The binder covered a largely helical patch of the leucine-responsive regulatory protein from Gammaproteobacteria. One target helix presented glutamines and led into a loop with a proline, while another presented a lysine and arginines.

Target sequence: MQKRIEALETQGIITGYTVRVKPGVEHNRIRAWMCVAVEGTKAQSVLQQLRGEPAVFTLHTTNGKWDILLEIRTDSLESFDKILGRIRRIAGISNTETSIQLSTHKA

Starting binder, a 94-residue minibinder: RKLLRDFADKAVKLMEKYAGNEDAVEDFMDEHNDIFQDFIAKIDKAAEEGDADAEADLEIGIEINYHIGRNVIKYLYAPDGGKLFKAAVEAIMQ

Backbone model:
Amino acid sequence: MQKRIEALETQGIITGYTVRVKPGVEHNRIRAWMCVAVEGTKAQSVLQQLRGEPAVFTLHTTNGKWDILLEIRTDSLESFDKILGRIRRIAGISNTETSIQLSTHKA
Amino acid sequence: RKLLRDFADKAVKLMEKYAGNEDAVEDFMDEHNDIFQDFIAKIDKAAEEGDADAEADLEIGIEINYHIGRNVIKYLYAPDGGKLFKAAVEAIMQ
Repeated sequence: MQKRIEALETQGIITGYTVRVKPGVEHNRIRAWMCVAVEGTKAQSVLQQLRGEPAVFTLHTTNGKWDILLEIRTDSLESFDKILGRIRRIAGISNTETSIQLSTHKA
Repeated sequence: RKLLRDFADKAVKLMEKYAGNEDAVEDFMDEHNDIFQDFIAKIDKAAEEGDADAEADLEIGIEINYHIGRNVIKYLYAPDGGKLFKAAVEAIMQ
């Protein structure tokens, strides 16, 4: 696995392009915590699908009532709604609870 | 192996469709998520039926999916992002 990634970097395939950010646009200003409960033995499959969601900035397994805790960061309520829809359609999720972060008092 | 190649081909075709369109992240991810979930379901069934390659192919498909999650914005911002993504997928599959 790591040899394949290093080969891409050596060939310049993964590096060398520029991501441009439009002036004055705030990025990822909508942030939310999502707790996820997973059915039975599906936790690993759910985790692997969540790793492919670009808006998931942190992803953790947890103990207690919930199985997974993650943070969503995105630019708009429209994209946030679409991200929630994609996550909730993952087979194996039995319940979610999402809390949008309003004000940050310690980082 | 056929399931992995079918998944990879669909992922590449989807990136080629959207590459160079920086506003397409949500549309790409909506369609990709369906493709990946279909792959997962089929590979899990193949593993239950005793396909010796299923577990290794699943791991490769997971790596492609993880690569998308880290890099999709870069590919969509690049006009040649489809070509770059195809090369990355082929490297992951080797």

None of these binders was made or assayed, and all structures and outcomes were computed.

In the starting model, binder helix 2 placed E26 and D30 in salt bridges with target R86, M29 against target P54 and R86, and F36 and Q37 against target Q49. Binder helix 3 lay along target Q48, R51 and P54. Parts of helices 3 and 4 and the binder's tail also reached the target's N-terminal region.

The first candidate carried N33→Q in helix 2, and predicted affinity rose sharply. Binder N33 had only grazed target R86. Longer by a methylene, Q33 lay against target R86 and R89 and hydrogen-bonded to the R86 backbone. The binder shifted, its D34 forming a salt bridge with target R89 and its Q37 reaching R89 and the backbone of target A91, although binder N65 lost its hydrogen bond to the backbone of target Q48. The extra reach probably let helix 2 engage the arginines more fully. This candidate became the current lead.

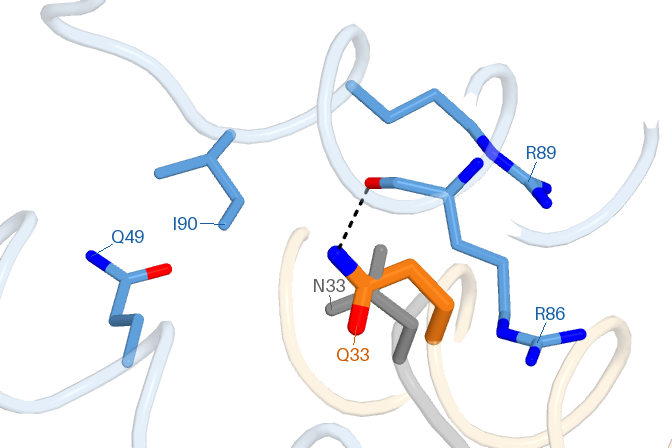
Binder mutation N33→Q, with the old side chain in gray, the new one in orange, and target Q49, R86, R89 and I90 in blue. The close-ups each come from a single predicted structure, whose polar contacts are dashed; the text counts only contacts that most of the models share.

With D30→Y, also in helix 2, the candidate scored far below the current lead. Binder D30 had formed salt bridges with target R86 and R89, whereas tyrosine only rested against R89. Binder Q37 also lost its contacts with target R89 and A91, and new hydrogen bonds from binder Q33 and N65 did not compensate. A neutral ring was apparently a poor substitute for a negative charge between the arginines. D30 was kept.

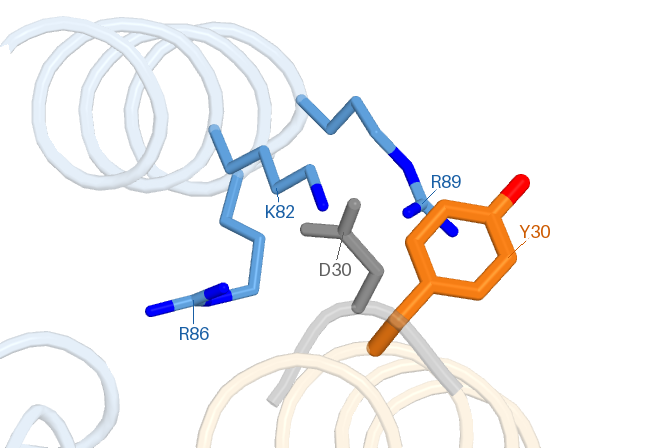
Binder mutation D30→Y beside target K82, R86 and R89.

Farther along helix 2, I40→H was predicted to bind worse. Binder I40 had rested against target Q49, but histidine made only glancing contact with target S45. The binder moved, its Q33 and Q37 ceased to pack against target R89, and its D34 lost the salt bridge there. Despite some new hydrogen bonds elsewhere, the flat, polar ring seemed to seat this end of the helix less well than an aliphatic side chain. The mutation was dropped.

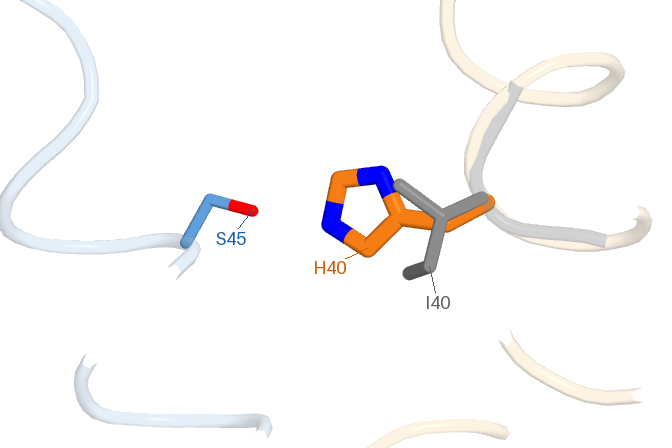
Mutation I40→H near target S45, with the old binder laid onto the new pose.

The next candidate introduced I73→R in helix 3 and scored above the current lead. Neither side chain held a consistent contact with the target. The pose changed, but the contacts did not explain the gain. This candidate became the current lead, carrying N33→Q/I73→R.

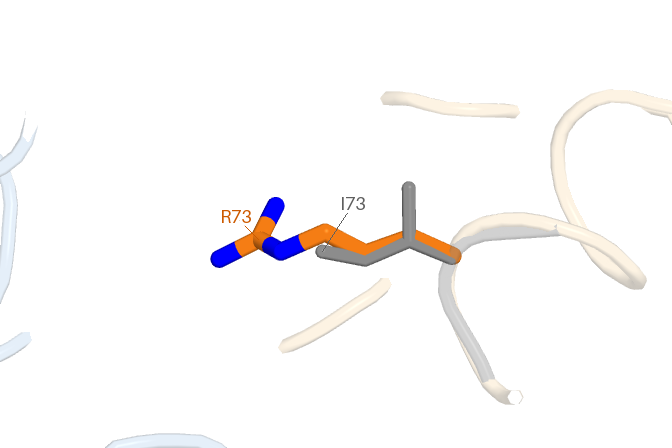
Mutation I73→R, with the old binder laid onto the new pose and no target residue close enough to draw.

For Q37→W in helix 2, predicted binding was much weaker. Binder Q37 had hydrogen-bonded to target Q49 and the backbone of target A91 while touching target R89. Tryptophan lay against R89 and A91 but made neither hydrogen bond. In the altered pose, binder D30 lost its salt bridge to target R89, and binder E26 came near the like charge of target E53. The bulky indole probably both removed polar contacts and displaced the helix. Q37 stayed.

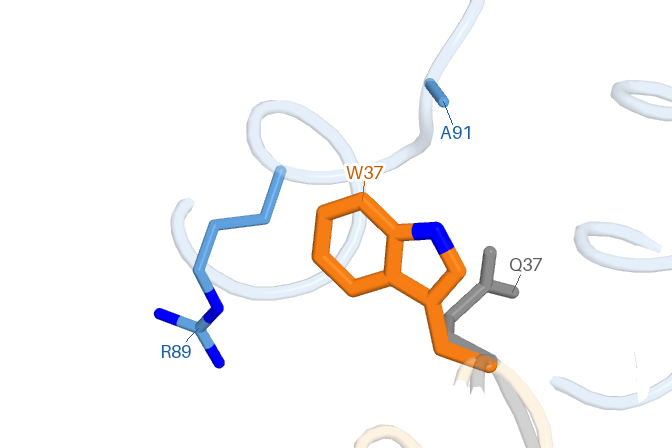
Mutation Q37→W near target R89 and A91, with the old binder superposed on the new pose.

Shortening an acid in helix 2, E26→D, left predicted affinity about the same. Like the glutamate, binder D26 touched target S79 and formed a salt bridge with target R86. It added a hydrogen bond to S79 and contact with target K82 without evident benefit, suggesting that the preserved charge mattered more than length here. The current lead kept E26.

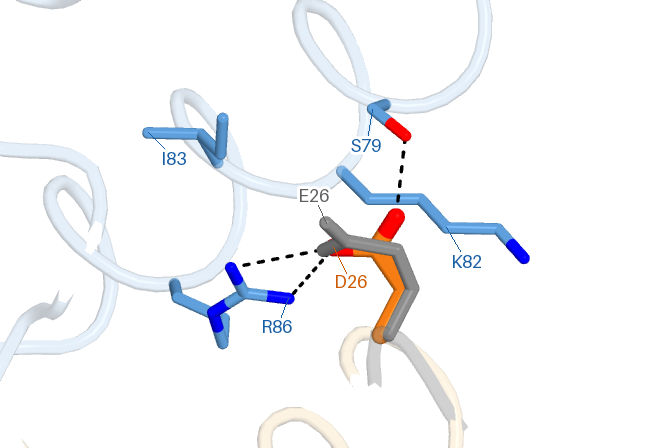
Binder mutation E26→D with target S79, K82, I83 and R86.

The candidate with I62→Y in helix 3 was predicted to bind better. Both side chains lay against target Q48, but an aromatic ring can offer a broader face to a glutamine. The pose also adjusted: binder D30 settled against target R86, and binder Q33 traded packing against target R89 for a hydrogen bond. Meanwhile, binder D34 lost its salt bridge, binder Q37 lost its hydrogen bond to target Q49, and binder E26 approached target E53. The gain could have come from the ring or from the new seating. The current lead now carried N33→Q/I62→Y/I73→R.

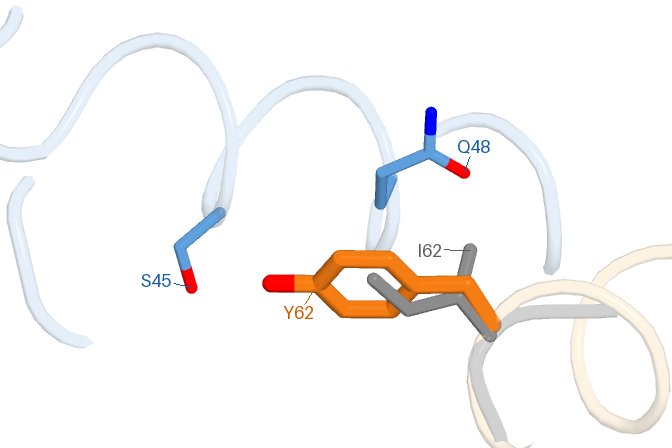
Mutation I62→Y near target S45 and Q48, with the old binder overlaid on the new pose.

Back in helix 2, Q37→E scored about level with the current lead. Binder Q37, which by now hydrogen-bonded to the backbone of target R89, gave way to a glutamate that formed a salt bridge with that arginine. Binder D34 regained its own bridge to R89, while binder D30 stopped packing against target R86. The exchanges seemed to balance, and the position appeared to accept a slender polar side chain more readily than tryptophan. The mutation was not adopted.

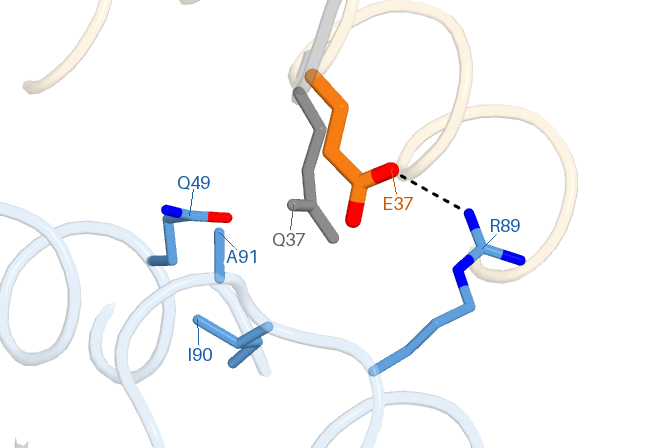
Binder mutation Q37→E among target Q49, R89, I90 and A91.

In helix 4, A87→Y made no appreciable difference to predicted binding. Binder A87 had touched target I13 in the starting model, but it had no lasting contact in the current lead, and the larger tyrosine established none. Alanine was retained.

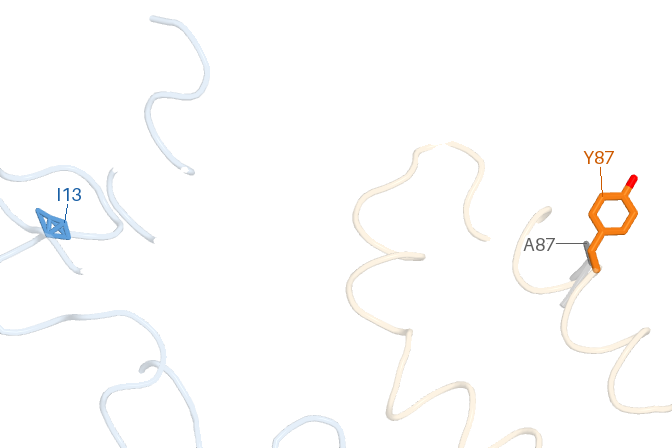
Binder mutation A87→Y, drawn with target I13.

A candidate bearing I92→L, also in helix 4, was predicted to bind about as well as the current lead. The starting hydrogen bond between the backbone of binder I92 and target R4 was already gone, and neither isomer engaged the target consistently. I92 stayed.

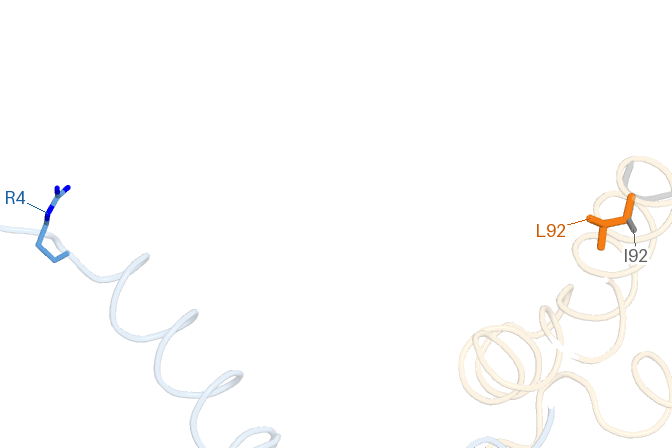
Binder mutation I92→L, drawn with target R4.

After G69→L in helix 3, predicted affinity fell steeply. Binder G69 had sat just within reach of target R51, G52 and P54. The leucine variant could not be placed reliably on the target, so its contacts could not be read. Most likely, the absence of a side chain let helix 3 approach this surface closely, leaving no room for leucine. Glycine was kept.

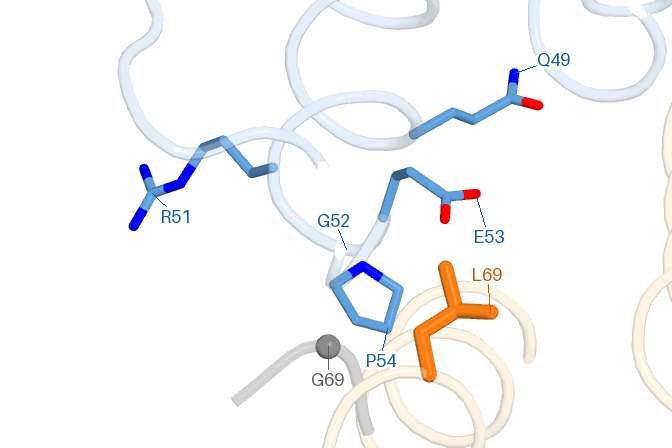
Binder mutation G69→L with target Q49, R51, G52, E53 and P54.

The helix 2 mutation M29→D scored far below the current lead. Binder M29 had spanned target P54 and R86, while the aspartate variant yielded no trustworthy bound arrangement. Methionine can fit against a proline ring and the aliphatic stem of an arginine. A short carboxylate probably lost that packing and was costly to bury, even near a positive charge. M29 remained.

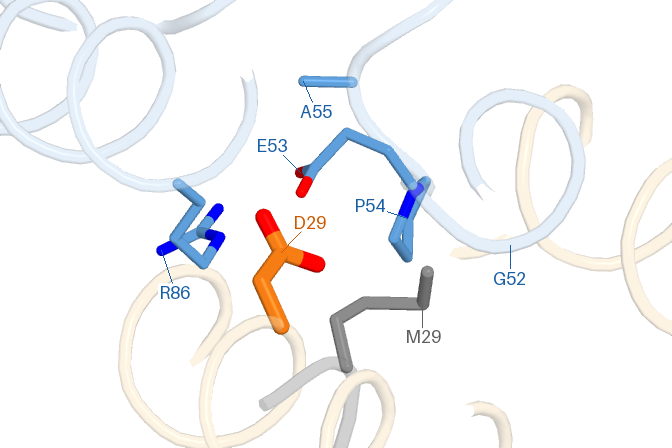
Binder mutation M29→D with target G52, E53, P54, A55 and R86.

At the binder's C-terminus, Q94→M left predicted binding essentially unchanged. The tail's starting backbone hydrogen bond to target R4 had not persisted in the current lead, and methionine found no stable partner either. The mutation was set aside.

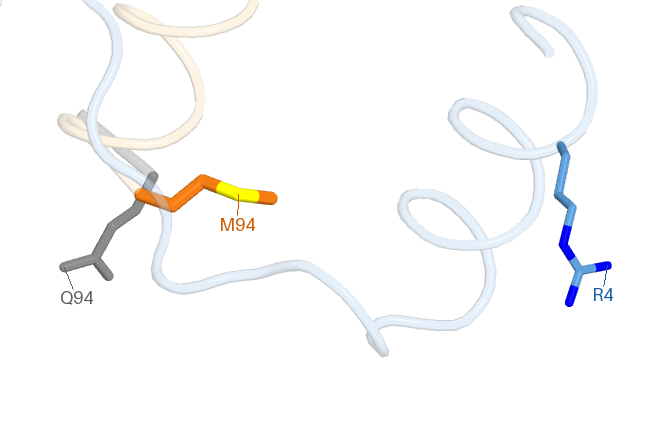
Binder mutation Q94→M, shown with target R4.

A charge reversal in helix 3, E63→R, scored about the same as the current lead. Binder E63 no longer lay against target M1 as it had at the start, and arginine made no persistent contact, which probably explained the indifference to charge. E63 was retained.

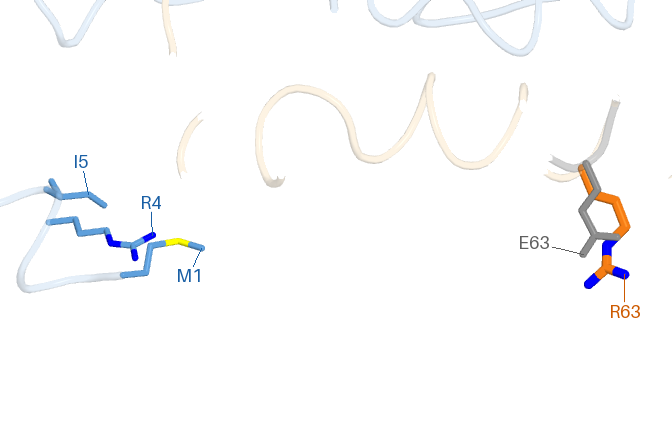
Binder mutation E63→R, shown with target M1, R4 and I5.

With D27→E in helix 2, predicted affinity held steady. Both acids only brushed target K82, so the added length produced no salt bridge. The current lead kept D27.

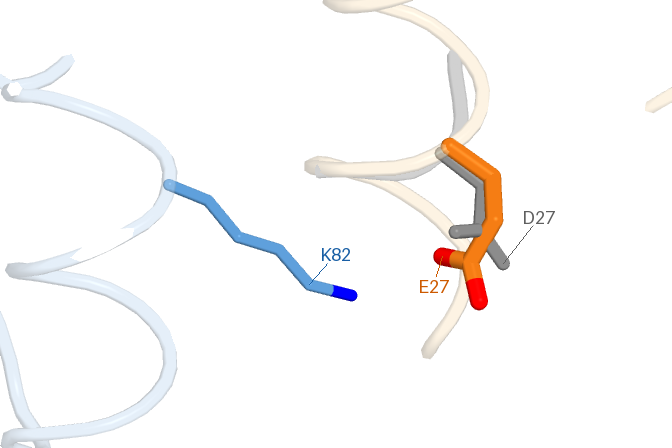
Binder mutation D27→E beside target K82.

The candidate carrying Q33→F was predicted to bind about as well as the current lead. Binder Q33 had hydrogen-bonded to target R89 and the backbone of target R86. Phenylalanine gave up those bonds but lay against target R86, R89 and I90. Binder D34 recovered its salt bridge to R89 and binder E26 moved clear of target E53, while binder D30 lost its packing against R86. Since both glutamine and phenylalanine served, reach seemed more important here than any particular hydrogen bond. Q33 stayed.

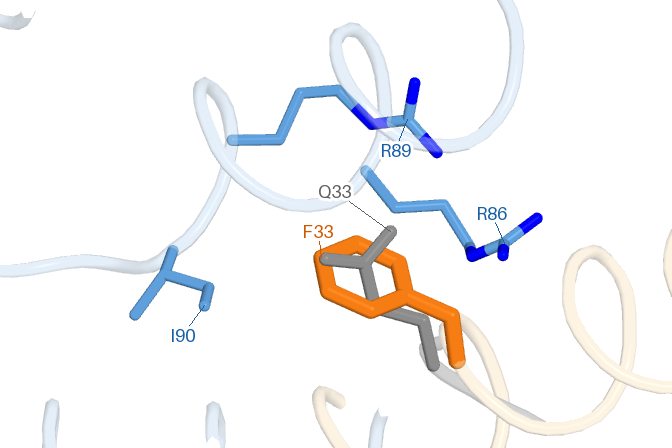
Binder mutation Q33→F with target R86, R89 and I90.

For V25→E in helix 2, predicted binding was weaker. Valine and glutamate each made only marginal contact with target P54, and the close approach of binder E26 to target E53 disappeared, so the contacts offered no clear explanation. An extra charge at the edge of the nonpolar patch around the proline may have been unfavorable. V25 was kept.

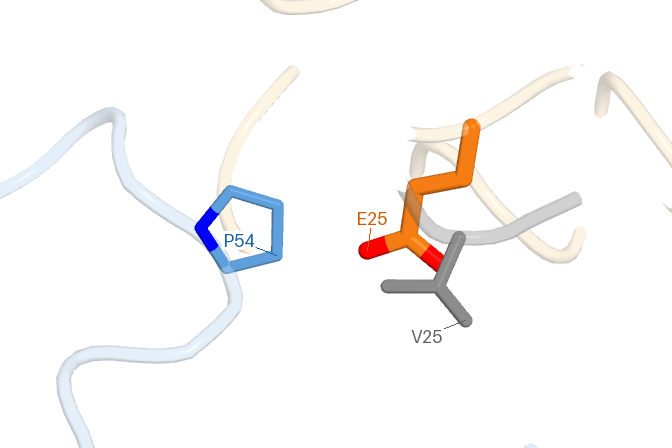
Binder mutation V25→E near target P54.

The best design overall carried N33→Q/I62→Y/I73→R. It scored far above the starting binder, and its interface was predicted with confidence.

Final sequence: RKLLRDFADKAVKLMEKYAGNEDAVEDFMDEHQDIFQDFIAKIDKAAEEGDADAEADLEIGYEINYHIGRNVRKYLYAPDGGKLFKAAVEAIMQ

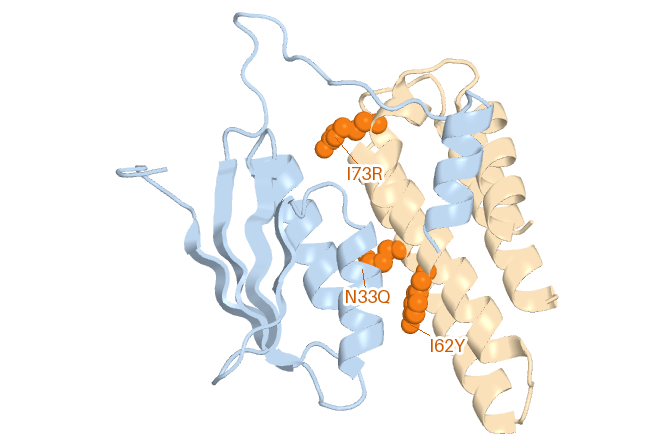
The whole final complex, with the target in pale blue, the binder in pale orange and the side chains that differ from the start as orange spheres.

Taken together, the predictions favored an interface carried by binder helices 2 and 3. Facing target R86 and R89, they favored an acid at binder position 30, an acid of either length at 26, a side chain with more reach than asparagine at 33, and glutamine or glutamate at 37. Around target P54, the preferred binder surface was nonpolar and close-fitting, with M29, V25, the unvaried V72, and glycine at 69. Along target Q48 and Q49, tyrosine was preferred at binder position 62 and isoleucine at 40. Binder F36, N65 and Y66 also contacted that target helix but were never varied, and arginine was favored at binder position 73 without a clear structural reason.

Mutations at binder positions 27, 63, 87, 92 and 94, which had little or no target contact, made little predicted difference. The changes to avoid in the binder, according to the predictions, were replacing the charge at 30 with a neutral ring, adding bulk at 37 or 69, putting histidine at 40, and placing an acid at 25 or 29 beside the target's proline.